Designing a nanobody against an enoyl-CoA hydratase-related protein

How do you bind a surface where greasy side chains lie right beside carboxylates? The nonpolar groups gain from being covered, while the charges resist leaving water unless they find a partner. That is the problem posed by this site on an enoyl-CoA hydratase-related protein from Actinomycetes. Every structure and binding effect I describe is predicted by computer, not measured at the bench.

Here is the target: MQDLSAPELRRIRDTGGRVTLAVHDCRKPVIAAINGAAVGIGATMTLAMDARLLSTRARFGLAFGRLGIVPEAGSTWFLLRIVGMSKALDLVYRADVLDASATAEADLADAVHAPDDLLDSALKLTDAWTKGKSPVATALTRQMMRRNSALEHPRDAHRIDSPAMFYTSTGDDAEGVAAFTEKRDPKFRGRASELPEFYDEWLSR

And here is the starting nanobody: EVQLVESGGGLVQAGESLRLSCAASGSLAAAREVGWYRQPPGKQREGVAAISKNGNTEYAESVKGRFAISKANAKNTVYLQMNSLRPEDTAVYYCKVRARFFEYWGQGTQVTVSS

Predicted complex (target, then binder):
């Protein structure tokens, strides 16, 4: 065990947190399809994702206490947002490795499928979330929902939402309205790789 | 995909009982609601009974007191006990499971009640 000065200790960042922050900052929805054991970073990375789909073979473990360590990868921020404080504390205090049904009962699994069905179910959810939707609006919405959840007052969220709403109203909105009225699939021109400058400012905070 | 397979249907006389079963290929632990629907001959599909994740049950008025829904998570199966059957209960009975992002239907099982 290294002896570190207090300034040095405060500068340490675990590698798992780089993964979860990258998932948090992703411009697209991210779905976990878990067909085996998810422990350590394999579990905590999925807490930053938008859904957790498990097969009946899956196991899910937040076993930090049994290893003599604290929860990693920013998971104390993500976990309680999924299951609430009381259940989050119970999960990390018990430090059990759960089977798929127990994971679902803990509200950490959004669905449990037979192993052969898992990938197709994940792709079906992908279609439900993204088919016929603006990539720009999806990217902005994902960050607005995630970051605004940490704001103290809805007026602060309103200040963030209004520029994004205006930006999208001058982009893909006309195509979206036309396609909806004509009962056809929309052809959005916006790309998640080409987002406005205020998006980058959100990520740098 | 979760596959739902109904069984227990058949032909019975009025006043008799049947127990329908619905076996799921996935886990019902993630289900928010499990229910039974029926489609009488020449009519639209209608709700019969539902059981929520919390165990709360709801029934159509026409079957209250005669039908009972239950769920066995360990067996991954939902049941519909149908007592005091009447000819108007004749229908194809469908199992439905609603999860957070998914809704699943069975293929149905025929129940026919003769007078």
């Amino acid at each position: 065990m290294q002896d570190l000065s207090a300034p040095e200790l405060r500068r340490i960042r675990d590698t798992g947190g780089r993964v979860t922050l990258a998932v948090h900052d992703c411009r697209k929805p991210v779905i976990a399809a878990i067909n085996g054991a998810a422990v350590g970073i394999g579990a905590t990375m999925t807490l930053a994702m938008d859904a957790r789909l498990l097969s009946t073979r899956a196991r899910f473990g937040l076993a930090f206490g049994r290893l003599g360590i604290v929860p990693e990868a920013g998971s104390t921020w993500f976990l309680l947002r999924i299951v609430g404080m009381s259940k989050a504390l119970d999960l990390v205090y018990r430090a059990d490795v759960l089977d798929a049904s127990a994971t679902a009962e803990a509200d950490l699994a959004d669905a449990v499928h037979a192993p052969d069905d898992l990938l197709d179910s994940a792709l079906k959810l992908t279609d439900a979330w993204t088919k016929g939707k603006s990539p720009v609006a999806t990217a902005l919405t994902r960050q607005m929902m995630r970051r605004n959840s940490a704001l103290e007052h809805p007026r602060d969220a309103h200040r963030i939402d209004s520029p994004a709403m205006f930006y999208t109203s001058t982009g893909d909105d006309a195509e979206g309205v036309a396609a909806f009225t004509e009962k056809r699939d929309p052809k959005f021109r916006g790309r998640a790789s080409e987002l406005p400058e205020f998006y980058d400012e959100w990520l740098s905070r | 995909e979760v596959q739902l397979v109904e069984s227990g249907g058949g032909l019975v006389q009025a006043g008799e009982s049947l127990r329908l079963s619905c076996a799921a290929s996935g886990s019902l632990a993630a289900a928010r609601e499990v229910g039974w629907y029926r489609q009488p001959p020449g009519k639209q599909r209608e709700g019969v009974a539902a059981i929520s994740k919390n165990g709360n049950t709801e029934y159509a008025e026409s079957v209250k007191g005669r039908f009972a829904i239950s769920k066995a998570n360990a067996k991954n199966t939902v049941y519909l006990q149908m007592n005091s059957l009447r000819p108007e209960d004749t229908a194809v009975y469908y199992c439905k499971v609603r999860a957070r992002f998914f809704e699943y239907w069975g293929q149905g099982t025929q129940v026919t009640v003769s007078s």

Numbering runs sequentially along each chain. In the binder's CDR3 loop, Phe101 and Phe102 cover a patch around target Leu125, and Arg100 pairs with target Asp110. CDR2 reaches target Asp107, while CDR1 lies along the strand carrying target Val112. Each design is compared with the baseline, meaning the best sequence so far.

We begin with A99Y, at a CDR3 alanine that just grazes target Asp110. In this variant, predicted recognition of the target is poorer. No reliable binding arrangement emerges, so I can only infer that the ring is too bulky here. We keep the alanine.

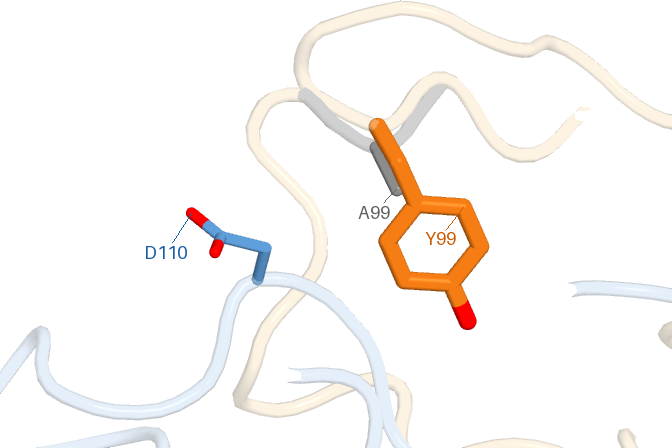
A99Y overlaid on the earlier pose near target Asp110, with the old side chain gray, the new one orange and the target blue. Dashes in these pictures mark polar contacts in a single prediction; the discussion ignores those that don't recur across predictions.

Next is F101W, where the phenylalanine rests against target Ala51, Asp110, Leu125 and Trp129. Relative to the baseline, F101W makes the modelled interaction weaker. The binder cannot be placed with confidence, perhaps because the indole outgrows the available space. Phe101 stays.

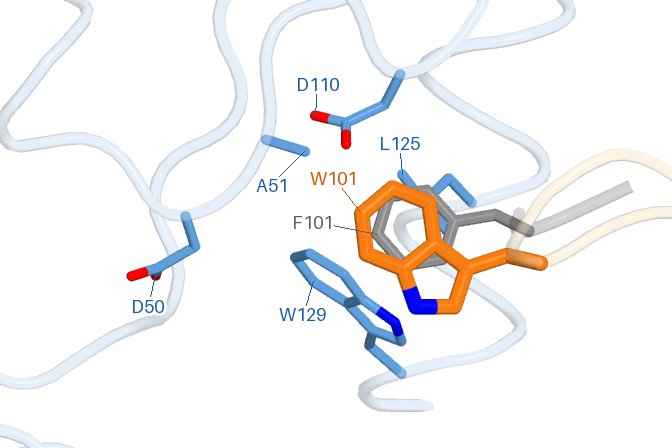
F101W overlaid on the earlier pose, among target Ala51, Asp110, Leu125 and Trp129.

F101L replaces that same ring with a branched aliphatic group. This form of the binder is predicted to grip the target about as tightly. Leucine gives up target Ala51 but keeps Asp110, Leu125 and Trp129, which suggests that aromaticity is dispensable here. With no clear gain, the baseline stands.

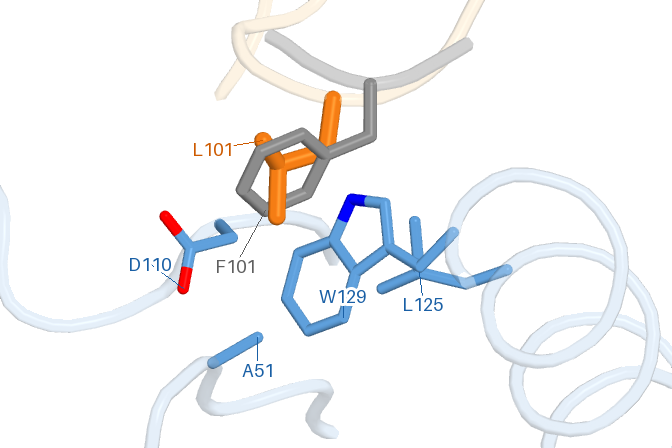
F101L beside target Ala51, Asp110, Leu125 and Trp129.

In CDR1, S27T alters a serine that hydrogen-bonds to target Ser101 and lies against target Val112, pairing with it backbone to backbone. The variant's computed engagement likely remains steady. Threonine still touches Val112 but loses those hydrogen bonds, so they may matter little, or a new contact between binder Ala29 and target Glu105 may compensate. We keep serine.

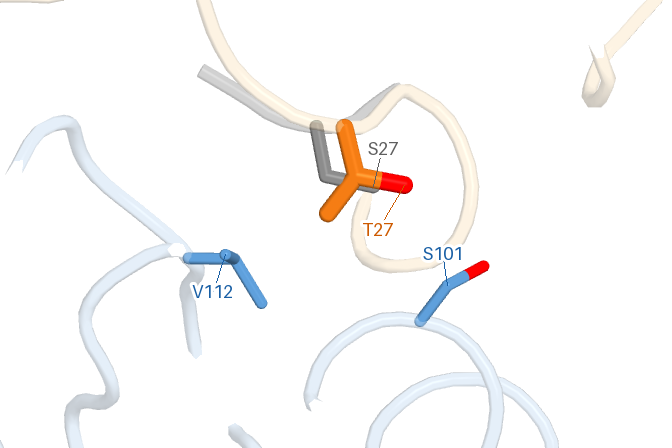
S27T with target Ser101 and Val112.

A29Y enlarges a CDR1 alanine that sits against target Ser101. My guess from the prediction is that it weakens binding. The tyrosine has no dependable placement, and this close approach may only leave room for something small. Ala29 remains.

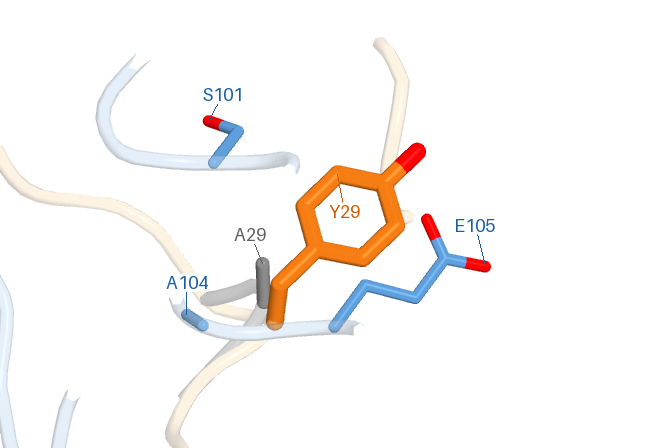
A29Y near target Ser101, Ala104 and Glu105.

A99N returns us to the alanine at the edge of target Asp110. In this variant, predicted recognition is better, and it becomes the baseline. Asparagine only brushes target Asp110 and Ala111, but other contacts shift. Binder Lys53 gains a hydrogen bond to the backbone of target Ala104, and binder Phe101 reaches target Leu53. Binder Phe102 leaves target Leu53, Ala111 and His113 for Lys124. The benefit may therefore come from reseating the loops.

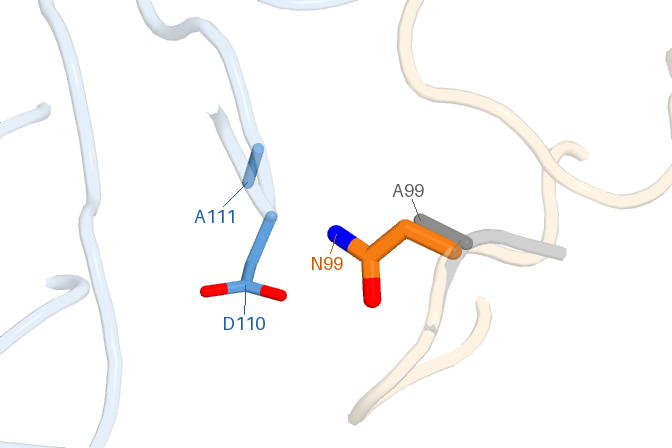
A99N beside target Asp110 and Ala111.

F102V trims the ring that now lies on target Lys124, Leu125 and Ala128. Relative to the baseline, it makes the predicted interaction much weaker. No convincing complex forms, presumably because valine is too short to cover that helix face. Phe102 stays.

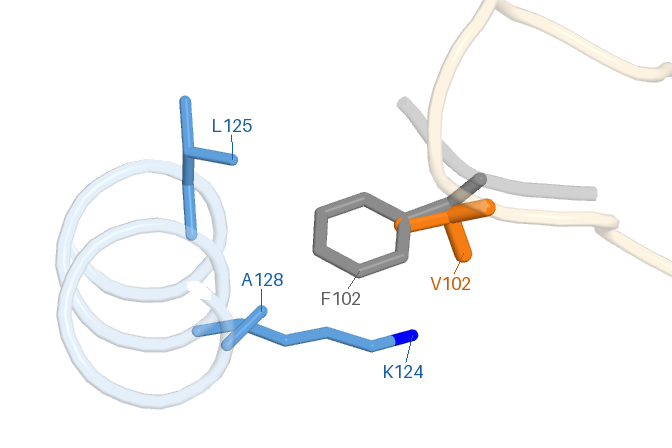
F102V overlaid on the earlier pose, with target Lys124, Leu125 and Ala128.

G26F adds a ring to a CDR1 glycine that skims target Thr56, Val112, His113 and Ala114. This form is expected to grip more tightly, and we carry it forward. The ring itself makes only light contact with target Val112 and His113. Binder Val2 now meets target Asp117, while binder Ser27 loses its bond to target Ser101 and binder Phe101 leaves target Leu53. These contacts do not clearly explain the gain.

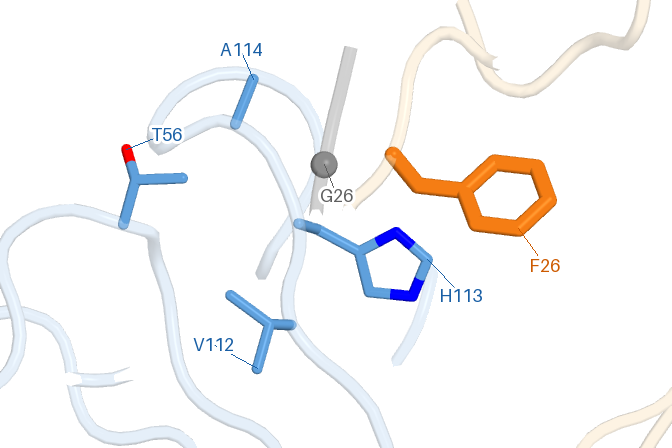
G26F near target Thr56, Val112, His113 and Ala114.

F102D puts a carboxylate in place of the ring on target Lys124, Leu125 and Ala128. Modelled engagement likely fades sharply. There is no trustworthy pose, but burying a charge against leucine and alanine should be costly, even with a lysine nearby. The mutation is dropped.

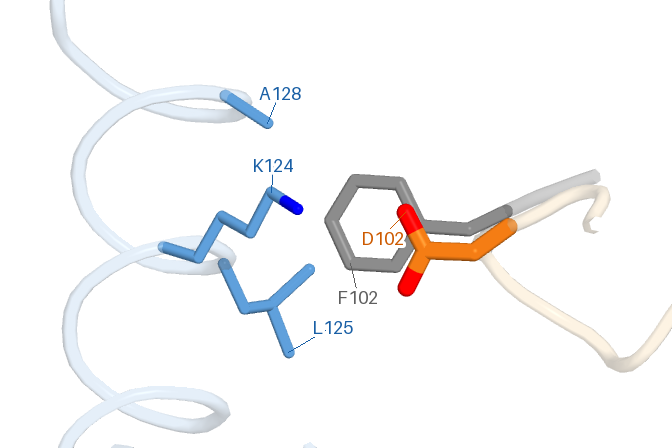
F102D with target Lys124, Leu125 and Ala128.

S27P changes the serine that still pairs with the backbone of target Val112. My reading of the prediction is that it greatly weakens binding, and the binder finds no settled position. Proline has no backbone NH to donate, but threonine lost this pairing without penalty, so I suspect that the rigid ring also distorts the loop. Serine stays.

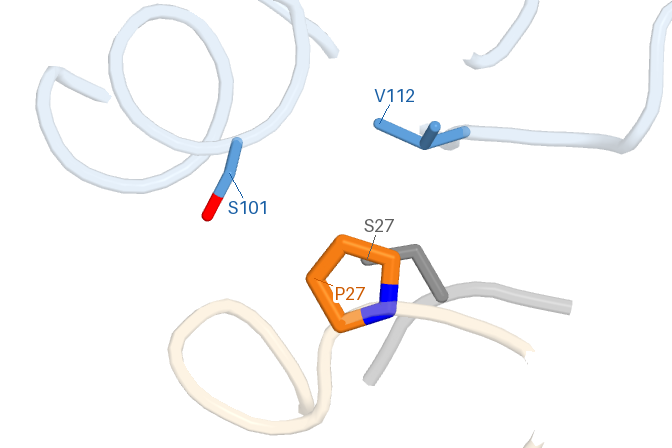
S27P beside target Ser101 and Val112.

The next design combines A30M, at an alanine resting on target Ala111, with N99H, at the asparagine brushing target Asp110 and Ala111. Predicted recognition is far poorer, and neither mutation is kept. The binding geometry is uncertain. Either larger side chain could crowd the interface, and we cannot separate their effects.

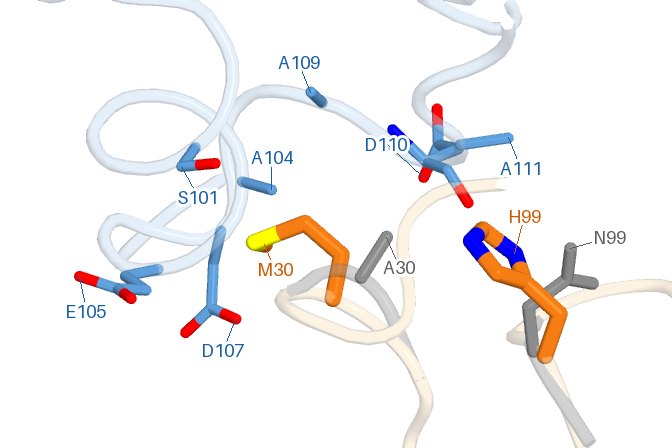
A30M and N99H overlaid on the earlier pose, near target Ala104, Asp107, Asp110 and Ala111.

F102W enlarges the ring lying on target Lys124, Leu125 and Ala128. Relative to the baseline, it makes the computed interaction weaker. Tryptophan keeps Lys124 and Ala128 but loses Leu125. It costs less than valine or aspartate, so a large nonpolar face seems useful, with phenylalanine the best fit of those tried. We retain it.

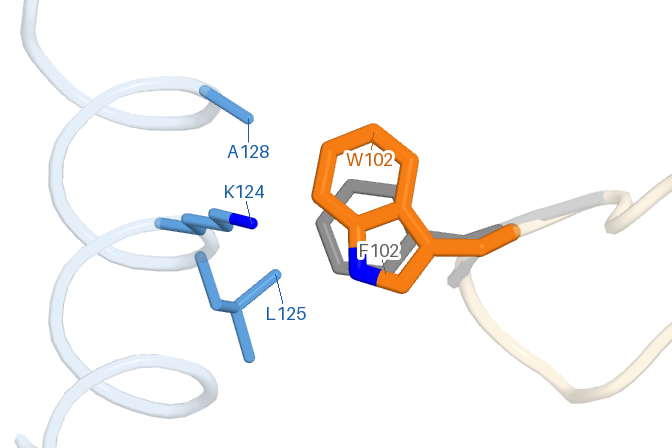
F102W with target Lys124, Leu125 and Ala128.

R100L replaces the arginine that forms a salt bridge with target Asp110. This form is predicted to grip far less tightly. Leucine hardly reaches Asp110 and cannot balance its charge, which suggests that the ion pair is important. Arg100 stays.

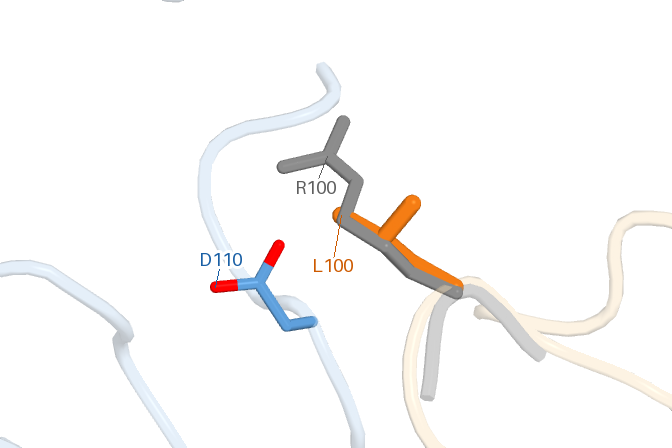
R100L beside target Asp110.

Now K53R comes together with F101L. The CDR2 lysine forms a salt bridge with target Asp107, and the phenylalanine contacts target Ala51, Asp110, Leu125 and Trp129. Predicted engagement likely intensifies, and both mutations enter the baseline. Arginine keeps the salt bridge and hydrogen-bonds to the backbone of target Ala104 and Glu105, while leucine again gives up only Ala51. A guanidinium group suits the exposed carbonyls at a helix end, and F101L alone was neutral earlier. That points toward K53R, although it is never tested by itself.

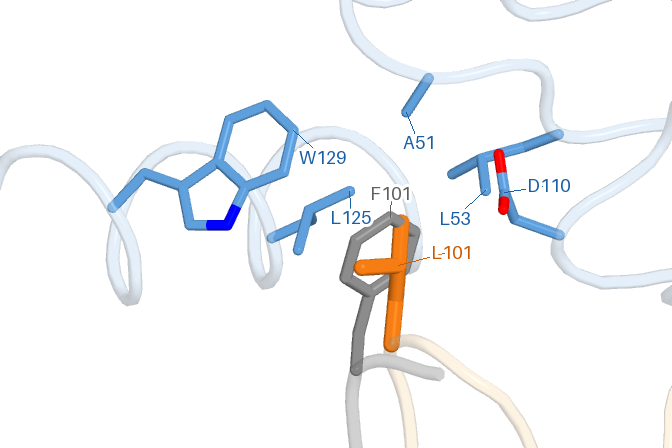
F101L among target Ala51, Leu53, Asp110, Leu125 and Trp129.

R32L and N56R change a CDR1 arginine paired with target Asp107 and a CDR2 asparagine with no lasting target contact. My guess from the model is that together they leave binding about unchanged. Neither new side chain holds a contact with the target. Perhaps binder Arg53 already satisfies Asp107, making the lost salt bridge expendable. The baseline stands.

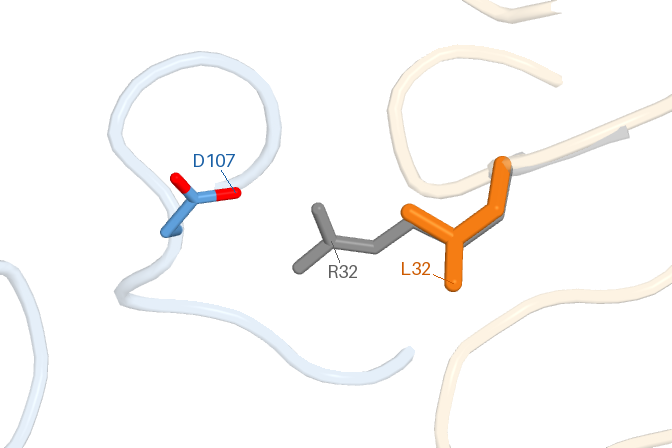
R32L near target Asp107.

The best design overall carries G26F, K53R, A99N and F101L. It is predicted to bind far better than the start, with moderate confidence in the modelled interface.

Its sequence is: EVQLVESGGGLVQAGESLRLSCAASFSLAAAREVGWYRQPPGKQREGVAAISRNGNTEYAESVKGRFAISKANAKNTVYLQMNSLRPEDTAVYYCKVRNRLFEYWGQGTQVTVSS

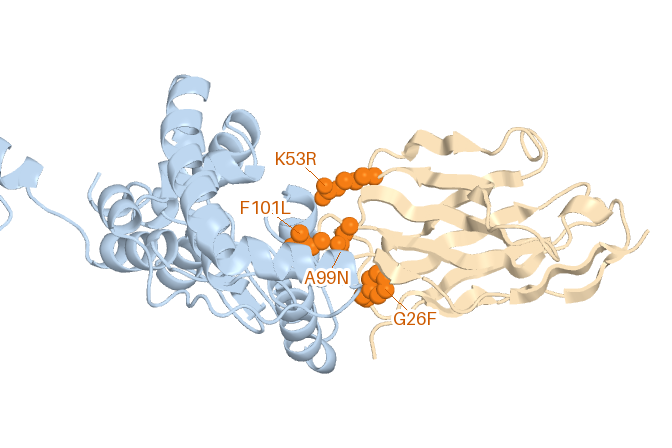
The final complex, with the target pale blue, the binder pale orange and the mutated side chains as orange spheres.

So what does this target want? The predictions favor well-fitted nonpolar side chains bordered by positive charge. Binder position 102 prefers phenylalanine, which in the final model covers target Leu53, Ala111, His113 and Leu125. Position 101 accepts leucine or phenylalanine against target Leu125 and Trp129. Arginine is favored at 100 for target Asp110, and probably at 53 for target Asp107 and the neighboring backbone. Asparagine suits 99, where it ends up hydrogen-bonded to the backbone of target Asp110, and phenylalanine suits 26, against target His113.

On the binder, the predictions argue against proline at 27, tyrosine at 29 or 99, tryptophan at 101 or 102, a small or acidic residue at 102, and trading the charge at 100 for a hydrocarbon.